The binder covers a stretch of β-strands and adjoining loops where aromatic side chains lie among arginines and a few acidic residues. This surface belongs to the target, a DUF3127 domain-containing protein from Rikenellaceae.

Target sequence: MEFEGTVYKILPVTKGTSARGEWQRQDVVFEMNEGSFTRKICVTFFNKPEDVARLKEGSTYNVSVNIESREYNGRWYTDIRAWRLQPKQEAAAAPMPDMPPIAEEPSYASAPAQVDDLPF

Starting design, a minibinder of 72 residues in three helices: SYEEVYRIALEGLAELEKQGVKSMKDAFKQLKKLVKRVEKKFTDEELEDLIFIFIRMAEYLLEEKKAAAANQ

Here is the predicted structure of the unmutated complex.
Amino acid sequence: MEFEGTVYKILPVTKGTSARGEWQRQDVVFEMNEGSFTRKICVTFFNKPEDVARLKEGSTYNVSVNIESREYNGRWYTDIRAWRLQPKQEAAAAPMPDMPPIAEEPSYASAPAQVDDLPF
Amino acid sequence: SYEEVYRIALEGLAELEKQGVKSMKDAFKQLKKLVKRVEKKFTDEELEDLIFIFIRMAEYLLEEKKAAAANQ
């Protein structure tokens, strides 16, 4: 599942160790614009320190998440876990072809062909 | 499997609750026991999921206890 969200608040990191090494977890609150009002989504980044380091408050990202609910003692809780983070600008820029400036390159720099090109 | 990961997390959480969760230090100690119990039969992905699930559930327990204390 994917949504577009603007970083509202980056919460403190939680770190620990296990038999397989160190782990870290950090929640980030995003705002989603839903027409005339906004909603907040708290997303967990688990073992993704590089992704969280790239986040900037007020910037907009496409966030891919897994959503899962679990029951404990008659209560349901829902986890929203990030698995991919893409800046909105990066997603648009990354697929942009290298537009060789051939069409807009300095071809106009002072040297229009001084002769009209023969149609041939 | 996914079902076994979840069941192991629930067992660890129940044990943690019996001991009286006071901080995430208690949760981390219990997590180390869980991981050691299953480390040779779980894949890396299953272990990561176990860690994530258990830590999240332990945090819910701590938040509930904090809320109850603040209402005192």

All structures and outcomes here come from computation, and none is measured in an experiment. Every replacement is made in the binder, and each candidate is built from the best design so far and compared with it.

What happens on changing lysine 18 to alanine, phenylalanine 28 to lysine and alanine 58 to serine?

Prediction: The candidate ranks better, and all three replacements are carried forward. In helix 2, Lys28 rests against target Trp23 as the phenylalanine does, and adds a hydrogen bond to the backbone of target Lys15. A hydrocarbon stem with a polar tip can do both jobs. Binder positions 18 and 58 make no lasting contact, so Lys28 is the likeliest contributor, though it is not tested alone.

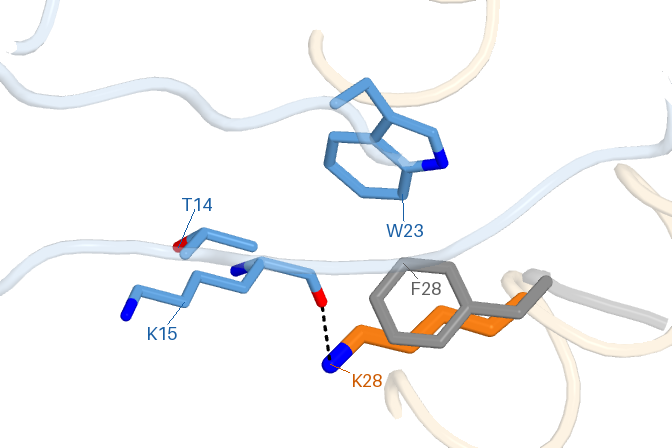
Phenylalanine 28 to lysine, with the old side chain gray, the new one orange, and target Thr14, Lys15 and Trp23 blue. The close-ups each come from a single predicted structure, whose polar contacts are dashed; some don't hold up in repeat predictions, and the text doesn't count them.

How does the design respond to leucine 13 to phenylalanine, glutamate 48 to aspartate and glutamate 63 to lysine?

Prediction: It ranks about the same, and the replacements are dropped. Either residue at binder position 13 lies against target Tyr72, while position 63 stays unengaged. The shorter Asp48 still meets target Phe46 and Asn47 but trades a salt bridge with target Arg81 for one with Arg20, possibly an even exchange.

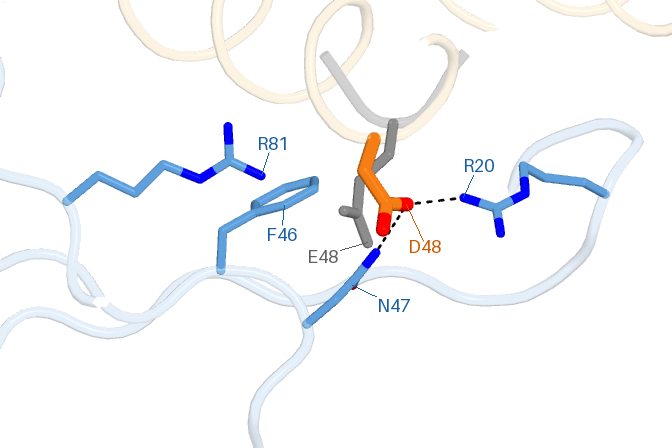
Glutamate 48 to aspartate, beside target Arg20, Phe46, Asn47 and Arg81.

What does leucine 31 to lysine do in helix 2?

Prediction: It is predicted to impair binding and is not kept. Leu31 sits against target Trp23, and with lysine the binder cannot be placed reliably. The ring probably needs a nonpolar neighbor here, where a charge may lack the partner that binder Lys28 finds.

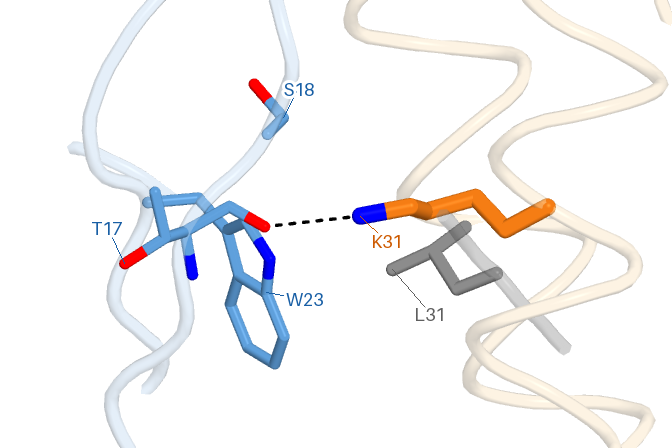
Leucine 31 to lysine, near target Thr17, Ser18 and Trp23.

And lysine 66 to glutamine, in helix 3?

Prediction: The ranking is essentially unchanged, so lysine stays. Neither side chain holds a contact with the target, which may be why the charge matters little.

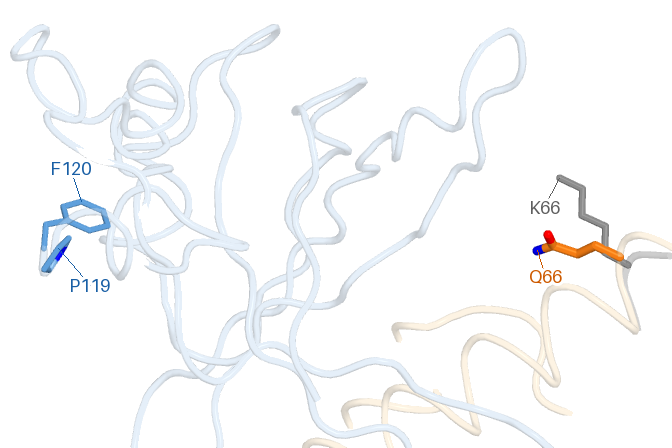
Lysine 66 to glutamine, with target Pro119 and Phe120.

What follows from glutamate 59 to serine?

Prediction: Predicted binding is weaker, and glutamate remains. From helix 3, Glu59 forms a salt bridge with target Arg25. Serine has neither the charge nor the reach, a likely reason that this candidate has no dependable modelled position.

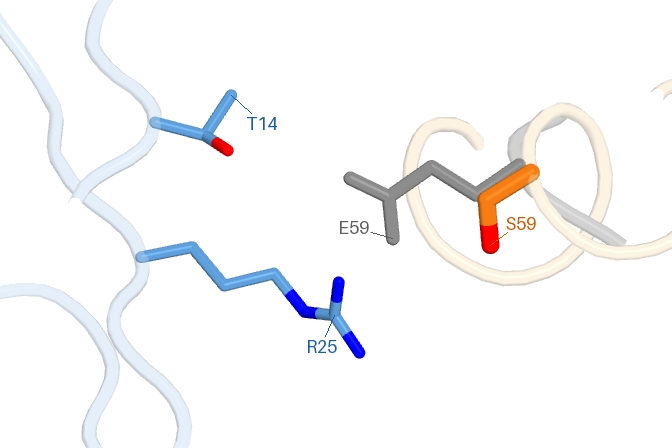
Glutamate 59 to serine, near target Thr14 and Arg25.

How do lysine 28 to aspartate, phenylalanine 42 to methionine and glutamate 59 to glutamine fare together?

Prediction: The combination is computed to be unfavorable and is discarded. Its placement is uncertain, so only the old contacts offer clues. Aspartate cannot donate the hydrogen bond that lysine offers the backbone of target Lys15, and glutamine, like serine, cannot form a salt bridge with target Arg25. The binder's loop residue Phe42 only grazes target Arg20. Any of the replacements could contribute.

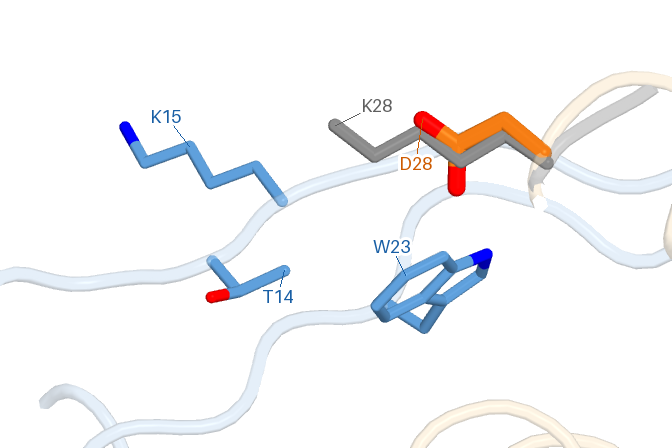
Lysine 28 to aspartate, overlaid on the earlier design's pose, with target Thr14, Lys15 and Trp23.

What about leucine 47 to glutamate, isoleucine 55 to alanine and glutamate 63 to phenylalanine, all in helix 3?

Prediction: This candidate ranks worse and is set aside. Glu47 replaces leucine's close contact with target Arg20 by a salt bridge, and Phe63 finds no steady partner. Ala55 still touches target Trp23, but binder Lys28 no longer does. Thinner cover over that ring may outweigh the new charge pair.

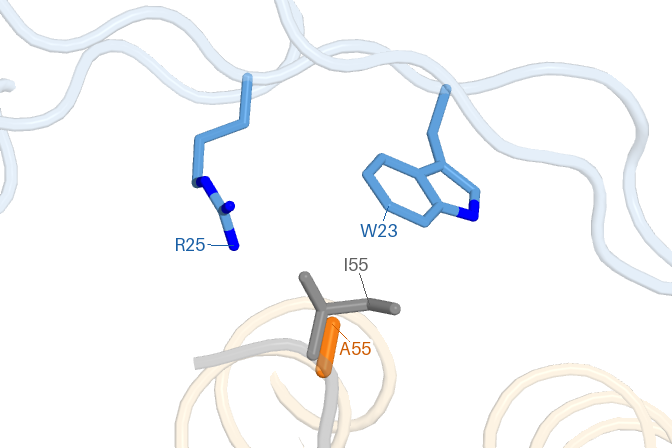
Isoleucine 55 to alanine, beside target Trp23 and Arg25.

What is the effect of leucine 61 to valine?

Prediction: It is predicted to strengthen binding and joins the best design so far. Leucine makes no lasting target contact, whereas valine meets target Tyr72. Binder Glu17 also settles against that ring, and binder Glu64 against target Tyr77. The smaller side chain may let helix 3 sit closer to these tyrosines.

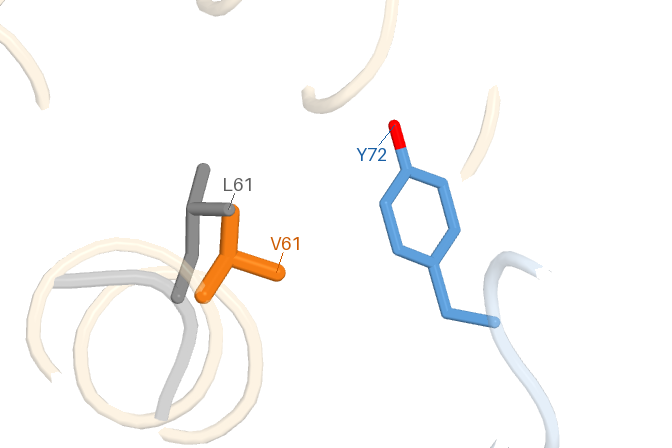
Leucine 61 to valine, next to target Tyr72.

Where do lysine 28 to arginine, isoleucine 51 to alanine and phenylalanine 52 to leucine leave the design?

Prediction: Predicted binding is far weaker, and none is kept. No trustworthy arrangement of the complex emerges. In the best design so far, Ile51 spans target Trp23 and Phe46, while Phe52 covers target Thr44, Phe46, Asp79 and Arg81. Shrinking both probably hollows out the center of the interface, though arginine may also disturb the contacts with target Lys15 and Trp23.

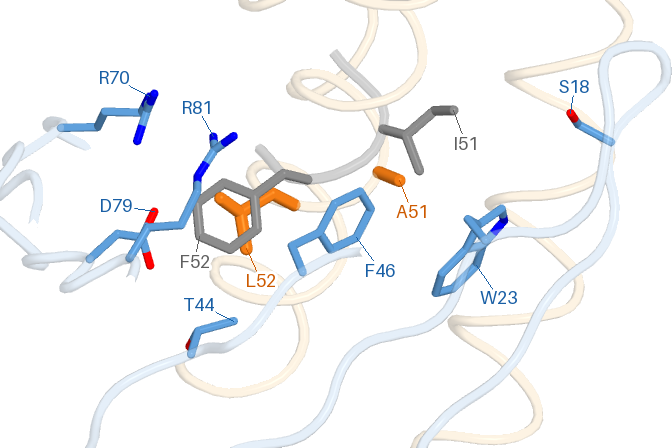
Phenylalanine 52 to leucine and isoleucine 51 to alanine, among target residues including Trp23, Thr44, Phe46 and Arg81.

How does tyrosine 6 to glutamate, in helix 1, turn out?

Prediction: The replacement is computed to be favorable and is carried forward. Glu6 still lies along target Arg70 but lacks tyrosine's hydrogen bond to the backbone of target Glu71, and binder Arg56 stops pressing against target Asp79. These losses do not explain the gain. A negative charge may suit the arginine-rich surface, although no new salt bridge appears.

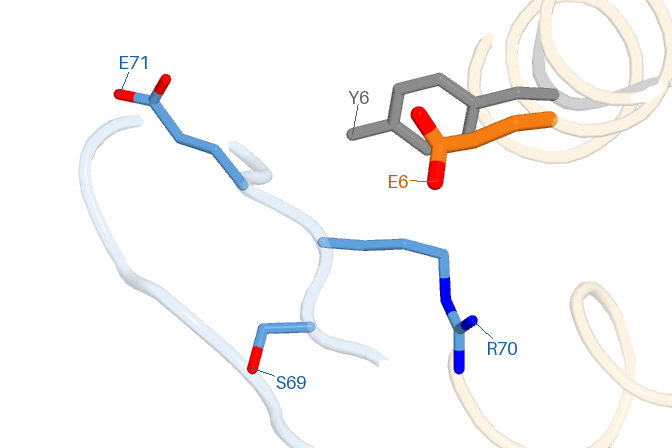
Tyrosine 6 to glutamate, with target Ser69, Arg70 and Glu71.

What comes of lysine 32 to proline, in helix 2?

Prediction: The candidate ranks roughly level, and lysine is retained. A glancing contact with target Thr17 gives way to proline resting on target Ser18, which binder Val35 then leaves. Proline often strains helices, but no net cost shows here.

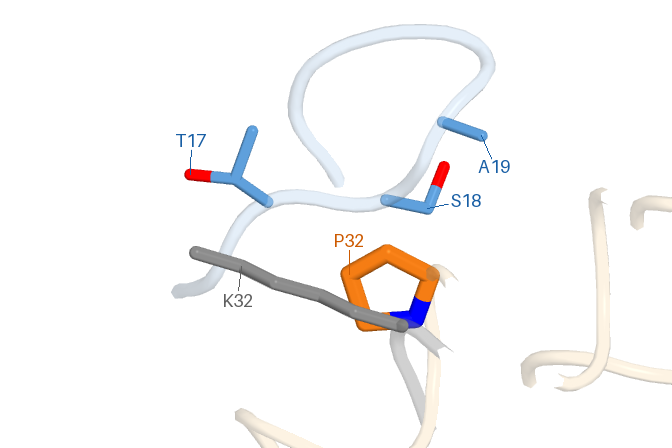
Lysine 32 to proline, beside target Thr17, Ser18 and Ala19.

What if the replacements are glutamate 6 to methionine, glutamate 48 to tyrosine and isoleucine 55 to valine?

Prediction: They are predicted to weaken binding greatly and are dropped. Met6 and Val55 preserve contact with target Arg70 and Trp23, respectively. Tyr48, however, only skims target Phe46 and Asn47, losing the hydrogen bond to the latter and the salt bridge with target Arg81. That is plausibly the main cost, though it is not tested alone, and new contacts from helix 2 to target Gly16 and Thr17 do not compensate.

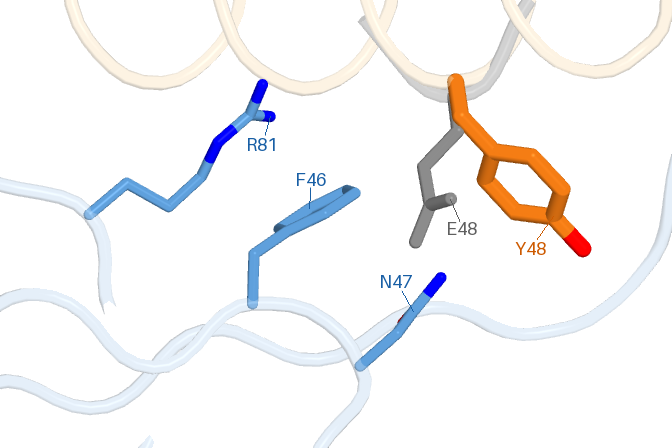
Glutamate 48 to tyrosine, near target Phe46, Asn47 and Arg81.

How does glutamate 64 to aspartate compare?

Prediction: Predicted binding is about the same, so the replacement is not adopted. The shorter acid keeps the salt bridge with target Arg75 and the hydrogen bond to target Tyr77, though it fits less snugly against both, and binder Leu10 loses touch with target Tyr72. The acidic group seems to matter more than its stem.

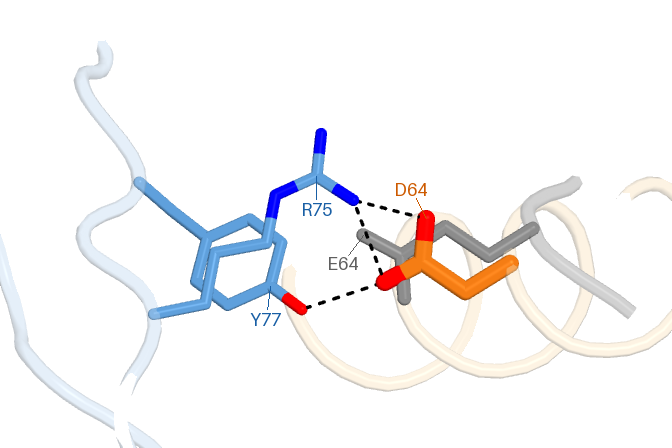
Glutamate 64 to aspartate, with target Arg75 and Tyr77.

What happens with leucine 50 to isoleucine, in helix 3?

Prediction: It is predicted to improve binding and is kept. Neither residue has a stable target contact. Elsewhere, binder Lys32 now lies against target Thr17 and hydrogen bonds to it, while binder Leu10 parts from target Tyr72. The different branching may act indirectly, by adjusting how the helices fit together.

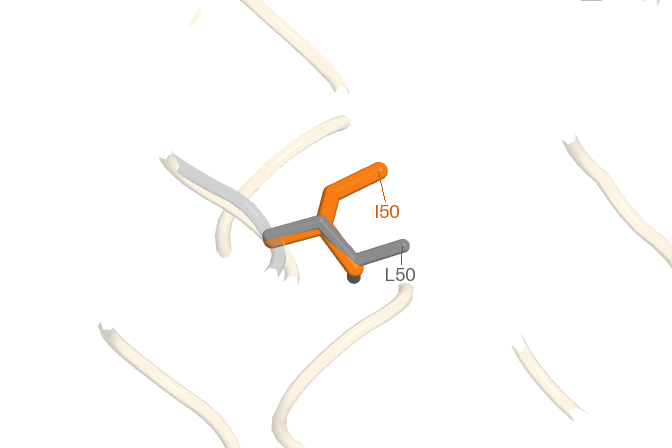
Leucine 50 to isoleucine, with no target residue near enough to be drawn.

How does phenylalanine 52 to methionine fare?

Prediction: The candidate ranks worse, and phenylalanine stays. Methionine keeps contact with target Phe46 and Arg81 but loses Thr44 and Asp79. A flexible chain probably cannot cover this patch as a broad, flat ring does, and a salt bridge gained between binder Arg56 and target Asp27 does not make up the difference.

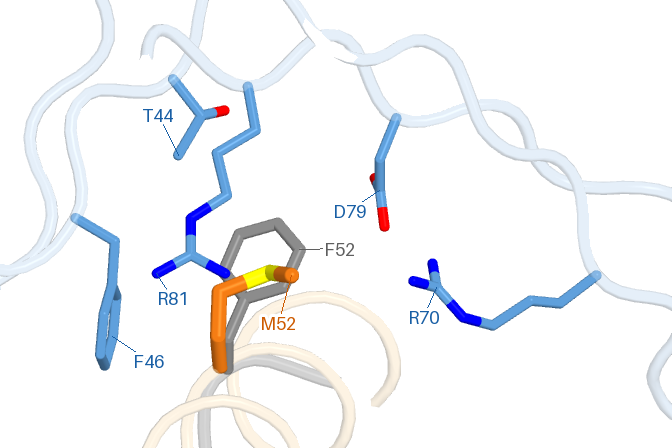
Phenylalanine 52 to methionine, with target Thr44, Phe46, Arg70, Asp79 and Arg81.

What results from valine 5 to proline, valine 21 to methionine, lysine 22 to arginine and glutamate 64 to aspartate?

Prediction: Predicted binding is stronger, and all four are carried forward. Binder position 5 in helix 1 and loop positions 21 and 22 make no lasting target contact before or after, and Asp64 keeps glutamate's links to target Arg75 and Tyr77. Binder Leu10 regains target Tyr72, while binder Glu48 eases away from target Asn47. Aspartate alone makes little difference in the earlier candidate, and the contacts leave this gain unexplained.

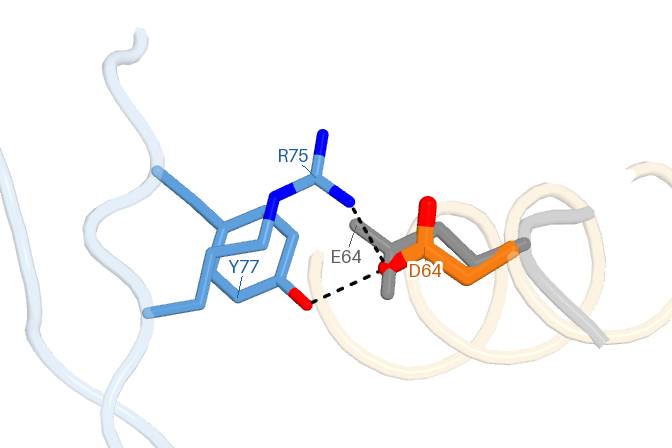
Glutamate 64 to aspartate, beside target Arg75 and Tyr77.

What is the outcome of glutamate 17 to phenylalanine, arginine 56 to methionine, tyrosine 60 to phenylalanine and aspartate 64 to leucine?

Prediction: The candidate ranks far worse and is discarded, with no reliable placement on the target. Beforehand, binder Glu17 hydrogen bonds to target Tyr72, and binder Tyr60 to target Asp79 and the backbone of Thr78. Binder Arg56 and Asp64 form salt bridges with target Asp79 and Arg75, respectively. The nonpolar side chains can supply none of these links, which probably explains the loss, though their shares cannot be separated.

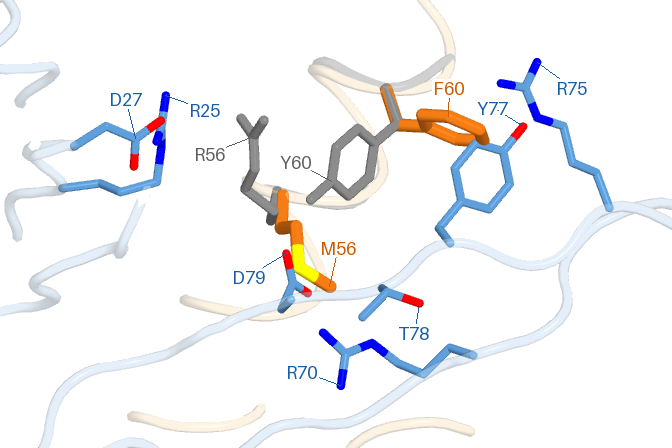
Arginine 56 to methionine and tyrosine 60 to phenylalanine, overlaid on the earlier design's pose, with target residues including Arg25, Tyr77, Thr78 and Asp79.

The best design overall is the candidate that adds Pro5, Met21, Arg22 and Asp64 to the previously kept Glu6, Ala18, Lys28, Ile50, Ser58 and Val61. It ranks far better than the start, and its interface is predicted with confidence.

Final design: SYEEPERIALEGLAELEAQGMRSMKDAKKQLKKLVKRVEKKFTDEELEDIIFIFIRMSEYVLEDKKAAAANQ

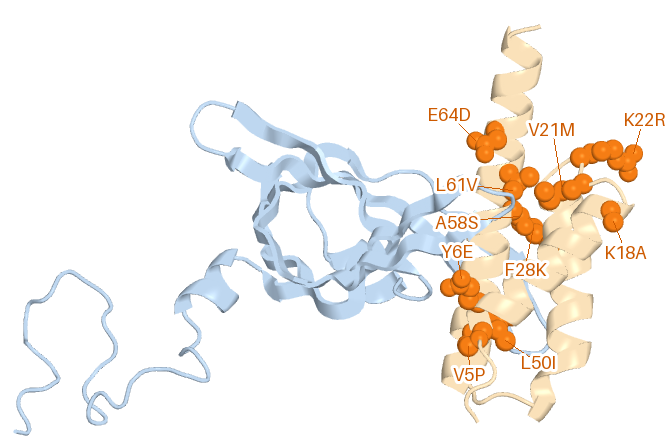
The whole final complex, with the target pale blue, the binder pale orange, and side chains that differ from the start as orange spheres.

Against this target, the predictions favor a nonpolar center on binder helix 3: an aromatic ring at 52 over target Thr44 and Phe46, and substantial aliphatic side chains at 51 and 55 against target Trp23. Binder Leu31 and the stem of Lys28 add cover for that tryptophan, while a compact valine at 61 suits target Tyr72.

Around this center they favor matched charges, with acids at binder positions 48, 59 and 64 facing target Arg81, Arg25 and Arg75, and glutamate at 6 beside target Arg70. They also favor keeping the polar groups of binder Glu17, Arg56 and Tyr60, though these are tested only as part of a set. They count against shrinking the central side chains, placing lysine at 31, and trading the surrounding salt bridges and hydrogen bonds for side chains that cannot make them.